The starting design is an 81-residue minibinder that lays its second and third helices against a mostly loop-built surface of a protease inhibitor from Pseudonocardiaceae.

Target sequence: MELKVSDGPTGSVVARTRYLYCDPTGGNHPHGTGACHDLDVAHGNLESLPGAPGKPCPGLYAPVKVTALGDWRGQPVYFNRTYRNQCVLRISTGPVFQF

Starting design: SLSNMSISDLLREAKRKIAEFEQAREANGGKLSREAIKKHSEPINDLFDALIAKESQMTPEEEAELEAQIASYQRLYFAAQ

Modelled complex:
């Protein structure tokens, strides 16, 4: 699974890319074990990620665009979403896009 | 609803809301309470979300204006703390 994080309102700032494999955990993701655990909890549905507990996020608008592309246990994955800031991204997606 | 507004109307409304936020900050000695910041920030953030949802339909000029408004809002948001 290829994961990307891009800053800016259009995602035009340099993207960061990581590759994540699960069962077993592999690739170059800095939080691969936690990311694979959360993907297993969500049954590969990035809309259903458990996220992280946290405080209310600030009203800062510093948009972050994320994508996930590939498969989870043979099922196609495509995910593309913009979050208002890094705080909202972390609360919503946990370790999956923390790179 | 915001999803039915044109890009130009959304940009105009966001600019107006940013000006309201700046005027409120100046009227209160440069700082605002957390509640007042939230009251001004929420509608601006909603307008920016609606604009980003239409980004594929924007001209380069409209994209540049959105980026400028986001930068202005960021400076204002931090100044009001």
């Amino acid at each position: 699974m290829e994961l990307k994080v891009s800053d800016g309102p259009t995602g035009s700032v340099v993207a960061r890319t990581r590759y994540l494999y699960c069962d077993p955990t592999g690739g170059n993701h800095p939080h691969g074990t936690g990311a694979c655990h959360d993907l297993d909890v969500a049954h590969g549905n990035l809309e259903s990620l458990p996220g992280a507990p946290g405080k209310p996020c600030p009203g800062l608008y510093a948009p972050v665009k994320v994508t996930a592309l590939g498969d989870w246990r043979g099922q196609p994955v495509y995910f593309n979403r913009t979050y208002r800031n890094q705080c909202v991204l972390r609360i919503s997606t946990g370790p999956v896009f923390q790179f | 609803s915001l999803s039915n507004m044109s890009i130009s109307d959304l940009l105009r409304e966001a600019k107006r809301k940013i000006a309201e936020f700046e005027q409120a900050r100046e009227a209160n000695g440069g700082k605002l309470s957390r509640e007042a910041i939230k009251k001004h920030s929420e509608p601006i953030n909603d307008l920016f979300d609606a604009l980003i949802a239409k980004e594929s339909q924007m001209t380069p000029e409209e994209e540049a204006e959105l980026e400028a408004q986001i930068a202005s809002y960021q400076r204002l948001y931090f100044a009001a703390q």

Helix 2 of the binder meets target Tyr61 and forms salt bridges with target Arg84. Helix 3 runs along target Gly59, Leu60 and Tyr61, and both helices reach target Pro9 and Thr10. All structures and outcomes here are computed, not measured. Each step changes the parent sequence, meaning the best design so far.

## Step 1: Positions 45 and 52

Problem: Is the variant with asparagine 45 to serine and isoleucine 52 to arginine worse at binding the target than the parent sequence?

Solution: Yes, it is predicted to be far worse, with no reliable bound structure. Binder Asn45 hydrogen-bonds to the target's Gly59 backbone, while Ile52 rests against target Pro9, Tyr61, Pro63 and Thr82. Serine may be too short, or charged arginine may not suit that largely nonpolar patch.

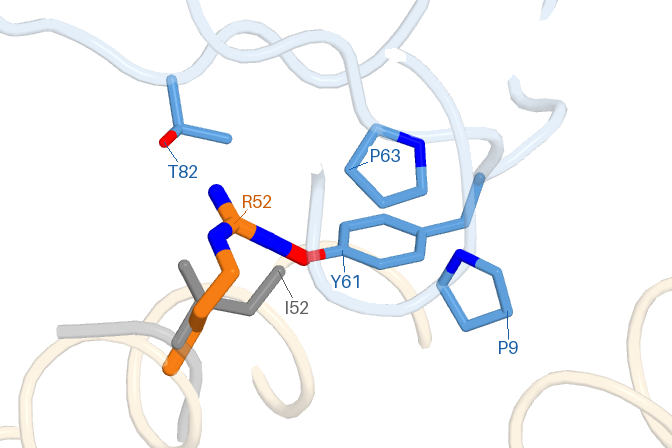
Isoleucine 52 to arginine near Pro9, Tyr61, Pro63 and Thr82, with the old side chain gray, the new orange and target residues blue. Here and below, any dashes link polar atoms that lie close in one sampled model; the description keeps to bonds found in a majority of the models.

## Step 2: Position 48

Problem: Does phenylalanine 48 to isoleucine bring about stronger binding?

Solution: No, predicted binding weakens sharply, and the binder's placement becomes uncertain. Its Phe48 lies against target Tyr61, and branched isoleucine probably cannot replace that flat aromatic surface.

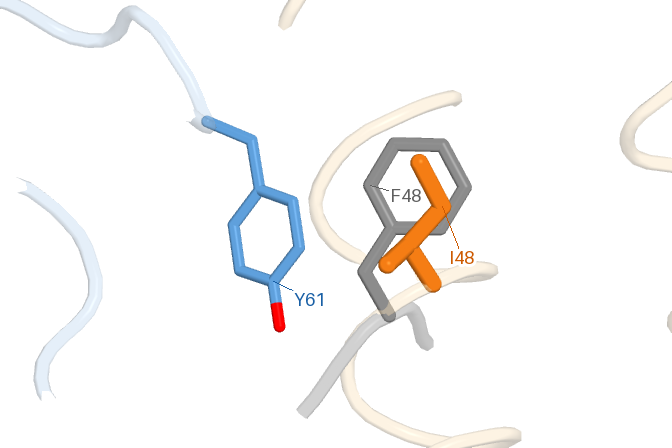
Phenylalanine 48 to isoleucine beside target Tyr61.

## Step 3: Positions 74 and 77

Problem: Would you expect glutamine 74 to valine with tyrosine 77 to methionine to loosen the binder's hold?

Solution: Yes, the modelled hold loosens greatly, leaving no trustworthy pose. Binder Gln74 and Tyr77 both touch target Leu60 and hydrogen-bond to the target backbone, at Tyr61 and Gly59 respectively. Neither replacement is suited to making those bonds, though the blame cannot be divided.

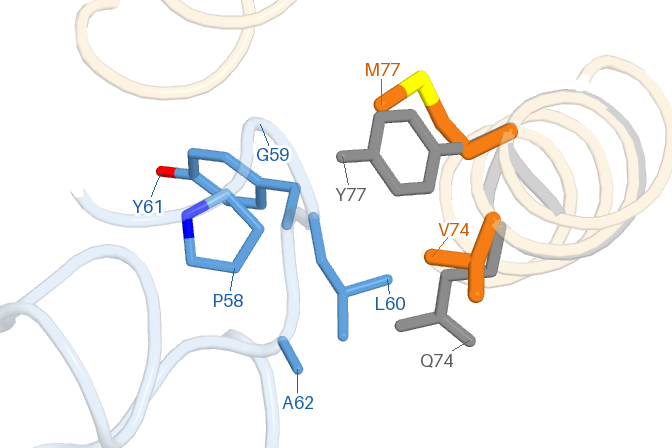
Glutamine 74 to valine and tyrosine 77 to methionine, laid onto the earlier pose beside target Gly59, Leu60 and Tyr61.

## Step 4: Positions 73 and 78

Problem: Does the variant with tyrosine 73 to phenylalanine and phenylalanine 78 to methionine bind worse?

Solution: No, it is predicted to be about equivalent. Binder Phe73 keeps its ring against target Tyr61 but loses the hydrogen bond to Gly59, and Met78 leaves target Leu60. Both lost contacts seem dispensable here, and the parent sequence stays.

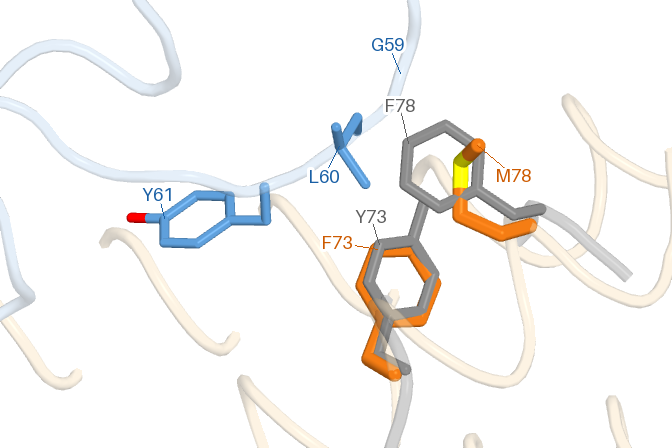
Tyrosine 73 to phenylalanine and phenylalanine 78 to methionine near target Gly59, Leu60 and Tyr61.

## Step 5: Positions 55 and 67

Problem: Do glutamate 55 to lysine and glutamate 67 to histidine strengthen binding?

Solution: No; computed binding roughly matches the parent sequence, which is retained. Binder Lys55 keeps target Thr10 and adds Pro9, which His67 also still touches, while three other binder residues each lose a contact. Neither position appears to need a negative charge.

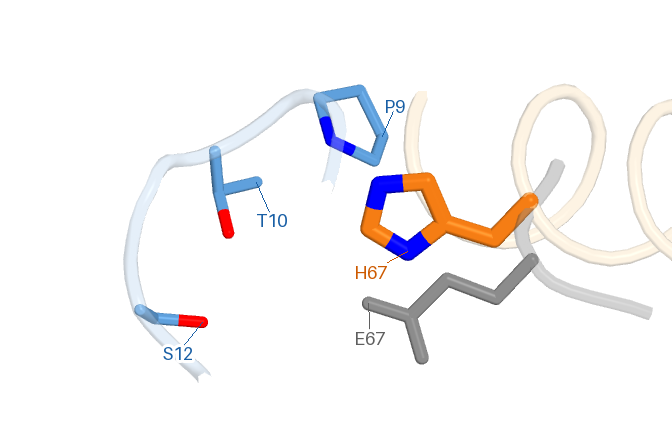
Glutamate 67 to histidine near target Pro9, Thr10 and Ser12.

## Step 6: Position 77

Problem: Would you expect tyrosine 77 to histidine to loosen the hold?

Solution: Yes, the predicted hold is much looser, and no dependable complex emerges. Binder Tyr77 covers target Gly59 and Leu60, and histidine's smaller, more polar ring probably covers them poorly.

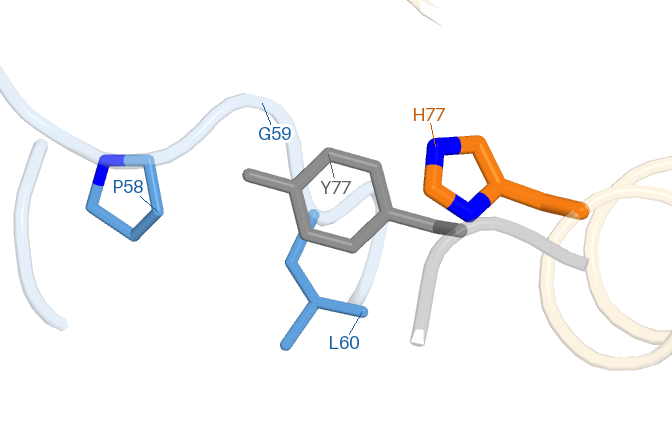
Tyrosine 77 to histidine beside target Pro58, Gly59 and Leu60.

## Step 7: Position 77 again

Problem: Is the tyrosine 77 to serine variant worse at binding?

Solution: Yes, far worse in the prediction, again without a convincing pose. Serine keeps a hydroxyl, but probably lacks the reach to bond with target Gly59 and has no ring to lay on Leu60.

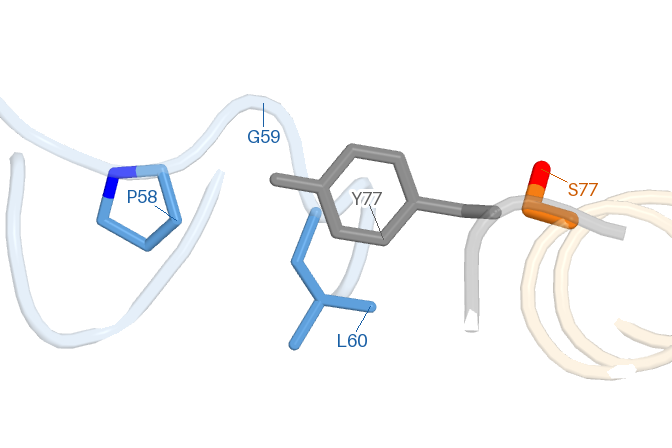
Tyrosine 77 to serine beside target Pro58, Gly59 and Leu60.

## Step 8: Positions 74 and 78

Problem: Do glutamine 74 to asparagine and phenylalanine 78 to tyrosine bring about stronger binding?

Solution: Yes, stronger binding is predicted, and this becomes the parent sequence. Both binder residues still touch target Leu60, and Asn74 preserves the hydrogen bond to the Tyr61 backbone. Binder Tyr73 gains packing against target Gly59 and Tyr77 against Pro58, although Ile52 loses target Pro63. The pair may seat helix 3 more snugly.

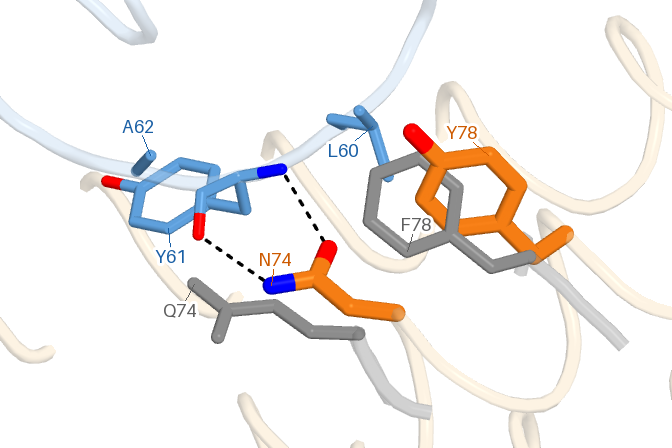
Glutamine 74 to asparagine and phenylalanine 78 to tyrosine near target Leu60, Tyr61 and Ala62.

## Step 9: Position 77

Problem: Would you expect tyrosine 77 to tryptophan to loosen the hold?

Solution: No, the modelled hold is essentially unchanged, and tyrosine stays. Binder Trp77 covers the same target Pro58, Gly59 and Leu60 without the hydrogen bond to Gly59, suggesting that a broad ring can compensate for it.

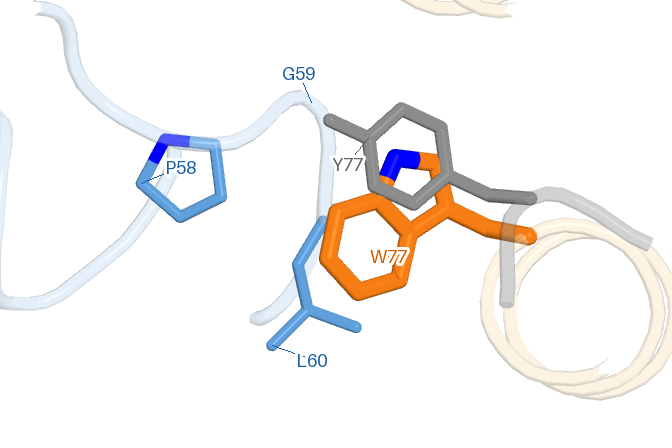
Tyrosine 77 to tryptophan beside target Pro58, Gly59 and Leu60.

## Step 10: Positions 42 and 45

Problem: Does the variant with glutamate 42 to tyrosine and asparagine 45 to histidine bind worse?

Solution: Yes, it is predicted to be worse. Binder His45 keeps the hydrogen bond to target Gly59, but Tyr42 gives up the salt bridge that glutamate makes with target Arg84 in the parent sequence. The packing that binder Tyr73 and Tyr77 gained in step 8 also disappears. Either loss could matter.

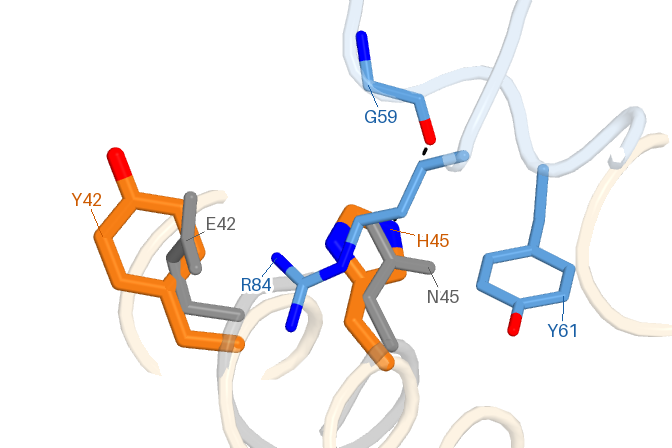
Asparagine 45 to histidine and glutamate 42 to tyrosine near target Gly59, Tyr61 and Arg84.

## Step 11: Positions 52 and 70

Problem: Do isoleucine 52 to tryptophan and isoleucine 70 to phenylalanine strengthen binding?

Solution: No, computed binding weakens drastically, with no credible docked arrangement. Both binder isoleucines nestle against target Pro9 and Tyr61, so two bulky rings probably crowd the same space.

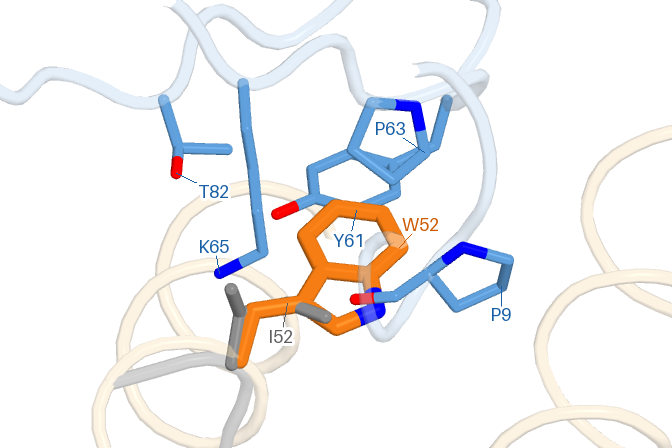
Isoleucine 52 to tryptophan, laid onto the earlier pose near target Pro9, Tyr61, Pro63 and Thr82.

## Step 12: Position 77

Problem: Would you expect tyrosine 77 to glycine to loosen the hold?

Solution: Yes, it loosens in the prediction. Binder Gly77 has no side chain to cover target Pro58, Gly59 and Leu60. Binder Asn45 also loses its bond to target Gly59, and Tyr78 leaves Leu60. The contacts do not explain why glycine costs less than serine or histidine, though the parent sequence differs.

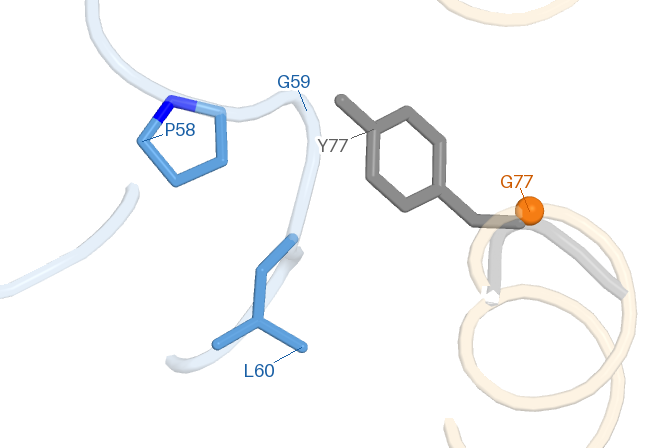
Tyrosine 77 to glycine beside target Pro58, Gly59 and Leu60.

## Step 13: Positions 42 and 77

Problem: Is the variant with glutamate 42 to glutamine and tyrosine 77 to phenylalanine worse at binding?

Solution: Yes, its predicted binding is worse. The binder's neutral Gln42 only grazes target Arg84, with no salt bridge. Its Phe77 still covers target Gly59 and Leu60 but loses Pro58 and the hydrogen bond. Either change could be responsible.

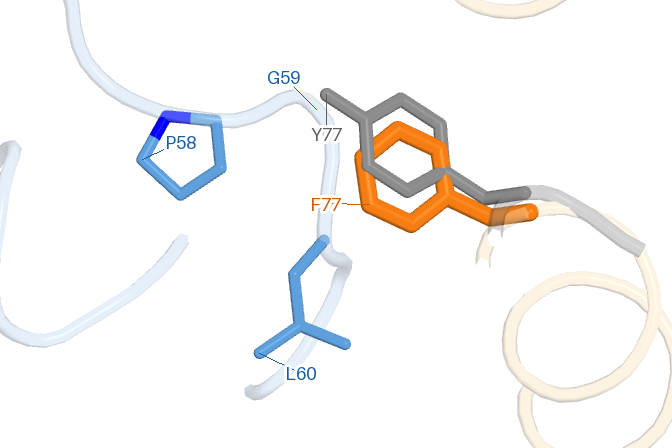
Tyrosine 77 to phenylalanine beside target Pro58, Gly59 and Leu60.

## Step 14: Positions 48 and 73

Problem: Do phenylalanine 48 to histidine and tyrosine 73 to phenylalanine bring about stronger binding?

Solution: No, modelled binding falls steeply, and the pose is unresolved. Both original binder rings lean on target Tyr61. Since Phe73 is tolerated in step 4, the more polar His48 is the likelier cause, though that comparison uses an earlier parent sequence.

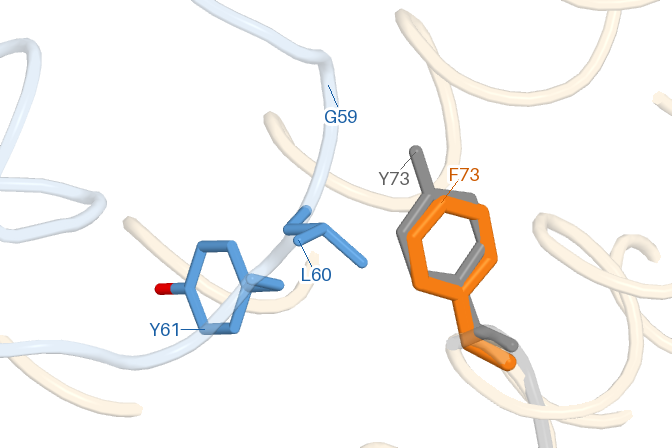
Tyrosine 73 to phenylalanine near target Gly59, Leu60 and Tyr61.

## Step 15: Position 55

Problem: Would you expect glutamate 55 to alanine to loosen the hold?

Solution: No, it tightens the predicted hold and is carried forward. Binder Glu55 touches target Thr10 and forms a salt bridge with Lys65, whereas Ala55 merely brushes target Pro9. These contacts do not explain the gain; alanine's preference for helices may contribute.

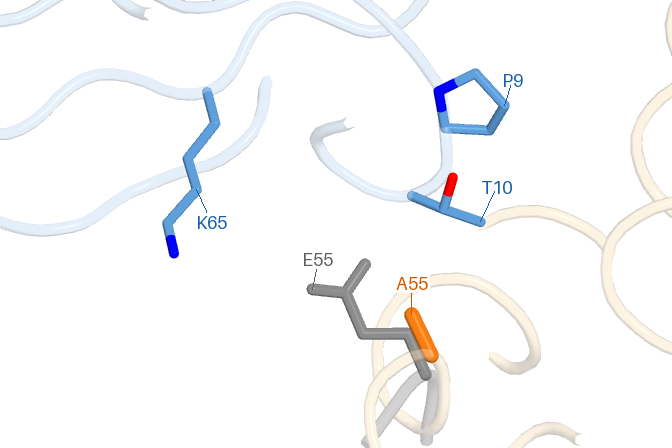
Glutamate 55 to alanine near target Pro9, Thr10 and Lys65.

## Step 16: Positions 45 and 52

Problem: Does the variant with asparagine 45 to methionine and isoleucine 52 to valine bind worse?

Solution: No, it is predicted to be better and becomes the parent sequence. Binder Met45 trades a hydrogen bond to target Gly59 for packing there, while still touching Tyr61 and Arg84. The smaller Val52 keeps target Pro9 and Tyr61. Binder Glu42 picks up its salt bridge with target Arg84 again, and Phe48 gains a backbone hydrogen bond to target Tyr61. Together, the changes may let helix 2 settle better.

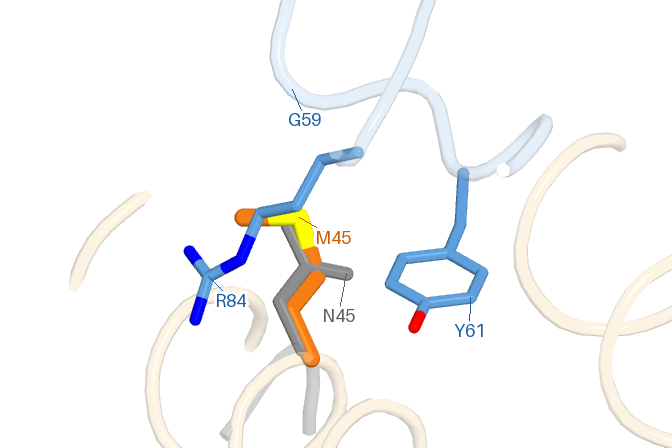
Asparagine 45 to methionine near target Gly59, Tyr61 and Arg84.

## Step 17: Positions 48 and 63

Problem: Do phenylalanine 48 to tryptophan and glutamate 63 to phenylalanine strengthen binding?

Solution: No, predicted binding weakens greatly. Binder Trp48 still touches target Tyr61 but loses the backbone hydrogen bond, while Phe63 stays on target Thr10. Binder Ile70 leaves target Pro9 and Tyr73 leaves Tyr61, suggesting that the added bulk displaces helix 3.

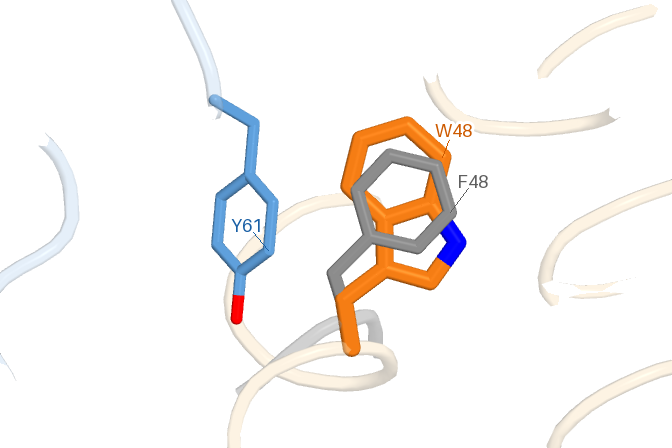
Phenylalanine 48 to tryptophan beside target Tyr61.

## Step 18: Positions 63 and 70

Problem: Would you expect glutamate 63 to aspartate with isoleucine 70 to methionine to loosen the hold?

Solution: Yes, the computed hold loosens. The binder's shorter Asp63 scarcely reaches target Thr10, while Met70 keeps target Pro9 and Tyr61 and adds Pro63. Other contacts appear, but binder Phe48 loses its backbone bond to target Tyr61, so extra packing need not mean a better fit.

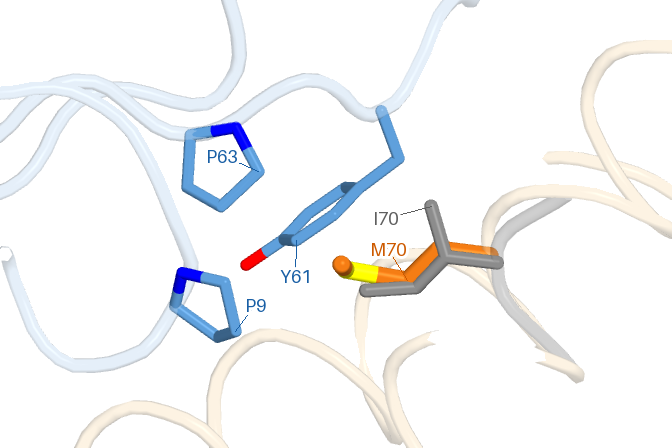
Isoleucine 70 to methionine near target Pro9, Tyr61 and Pro63.

## What the target wants

The best design comes from step 16. It carries Met45, Val52, Ala55, Asn74 and Tyr78, and is predicted to bind far better than the start, with a confidently modelled interface.

Final design: SLSNMSISDLLREAKRKIAEFEQAREANGGKLSREAIKKHSEPIMDLFDALVAKASQMTPEEEAELEAQIASYNRLYYAAQ

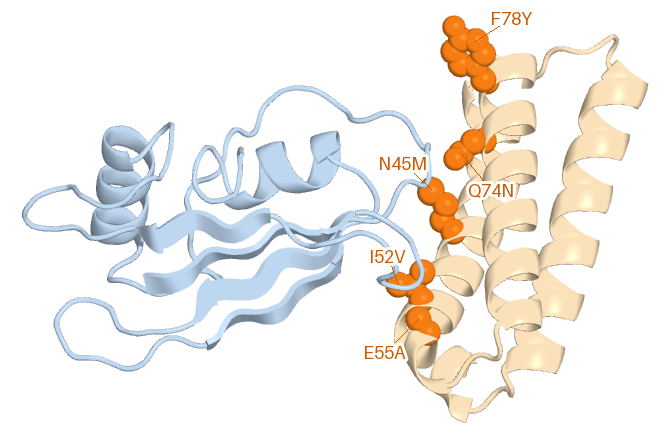
The final complex, with the target pale blue, the binder pale orange and the changed side chains as orange spheres.

The predictions favor surrounding target Tyr61 with phenylalanine at binder position 48, an aromatic ring at 73 and compact, branched nonpolar residues at 52 and 70, which also meet target Pro9. Along target Pro58 to Tyr61, they favor tyrosine or tryptophan at binder position 77 and an amide at 74 that bonds to the backbone. Methionine 45 with valine 52, and asparagine 74 with tyrosine 78, are favored as pairs. The binder's acidic Glu42, Asp46 and Asp49 complement target Arg84, while alanine suits position 55.

The predictions argue against replacing binder Phe48, shrinking the side chain at 77, putting bulky or charged residues at 52, or removing the charge at 42, although the last two rest on paired changes.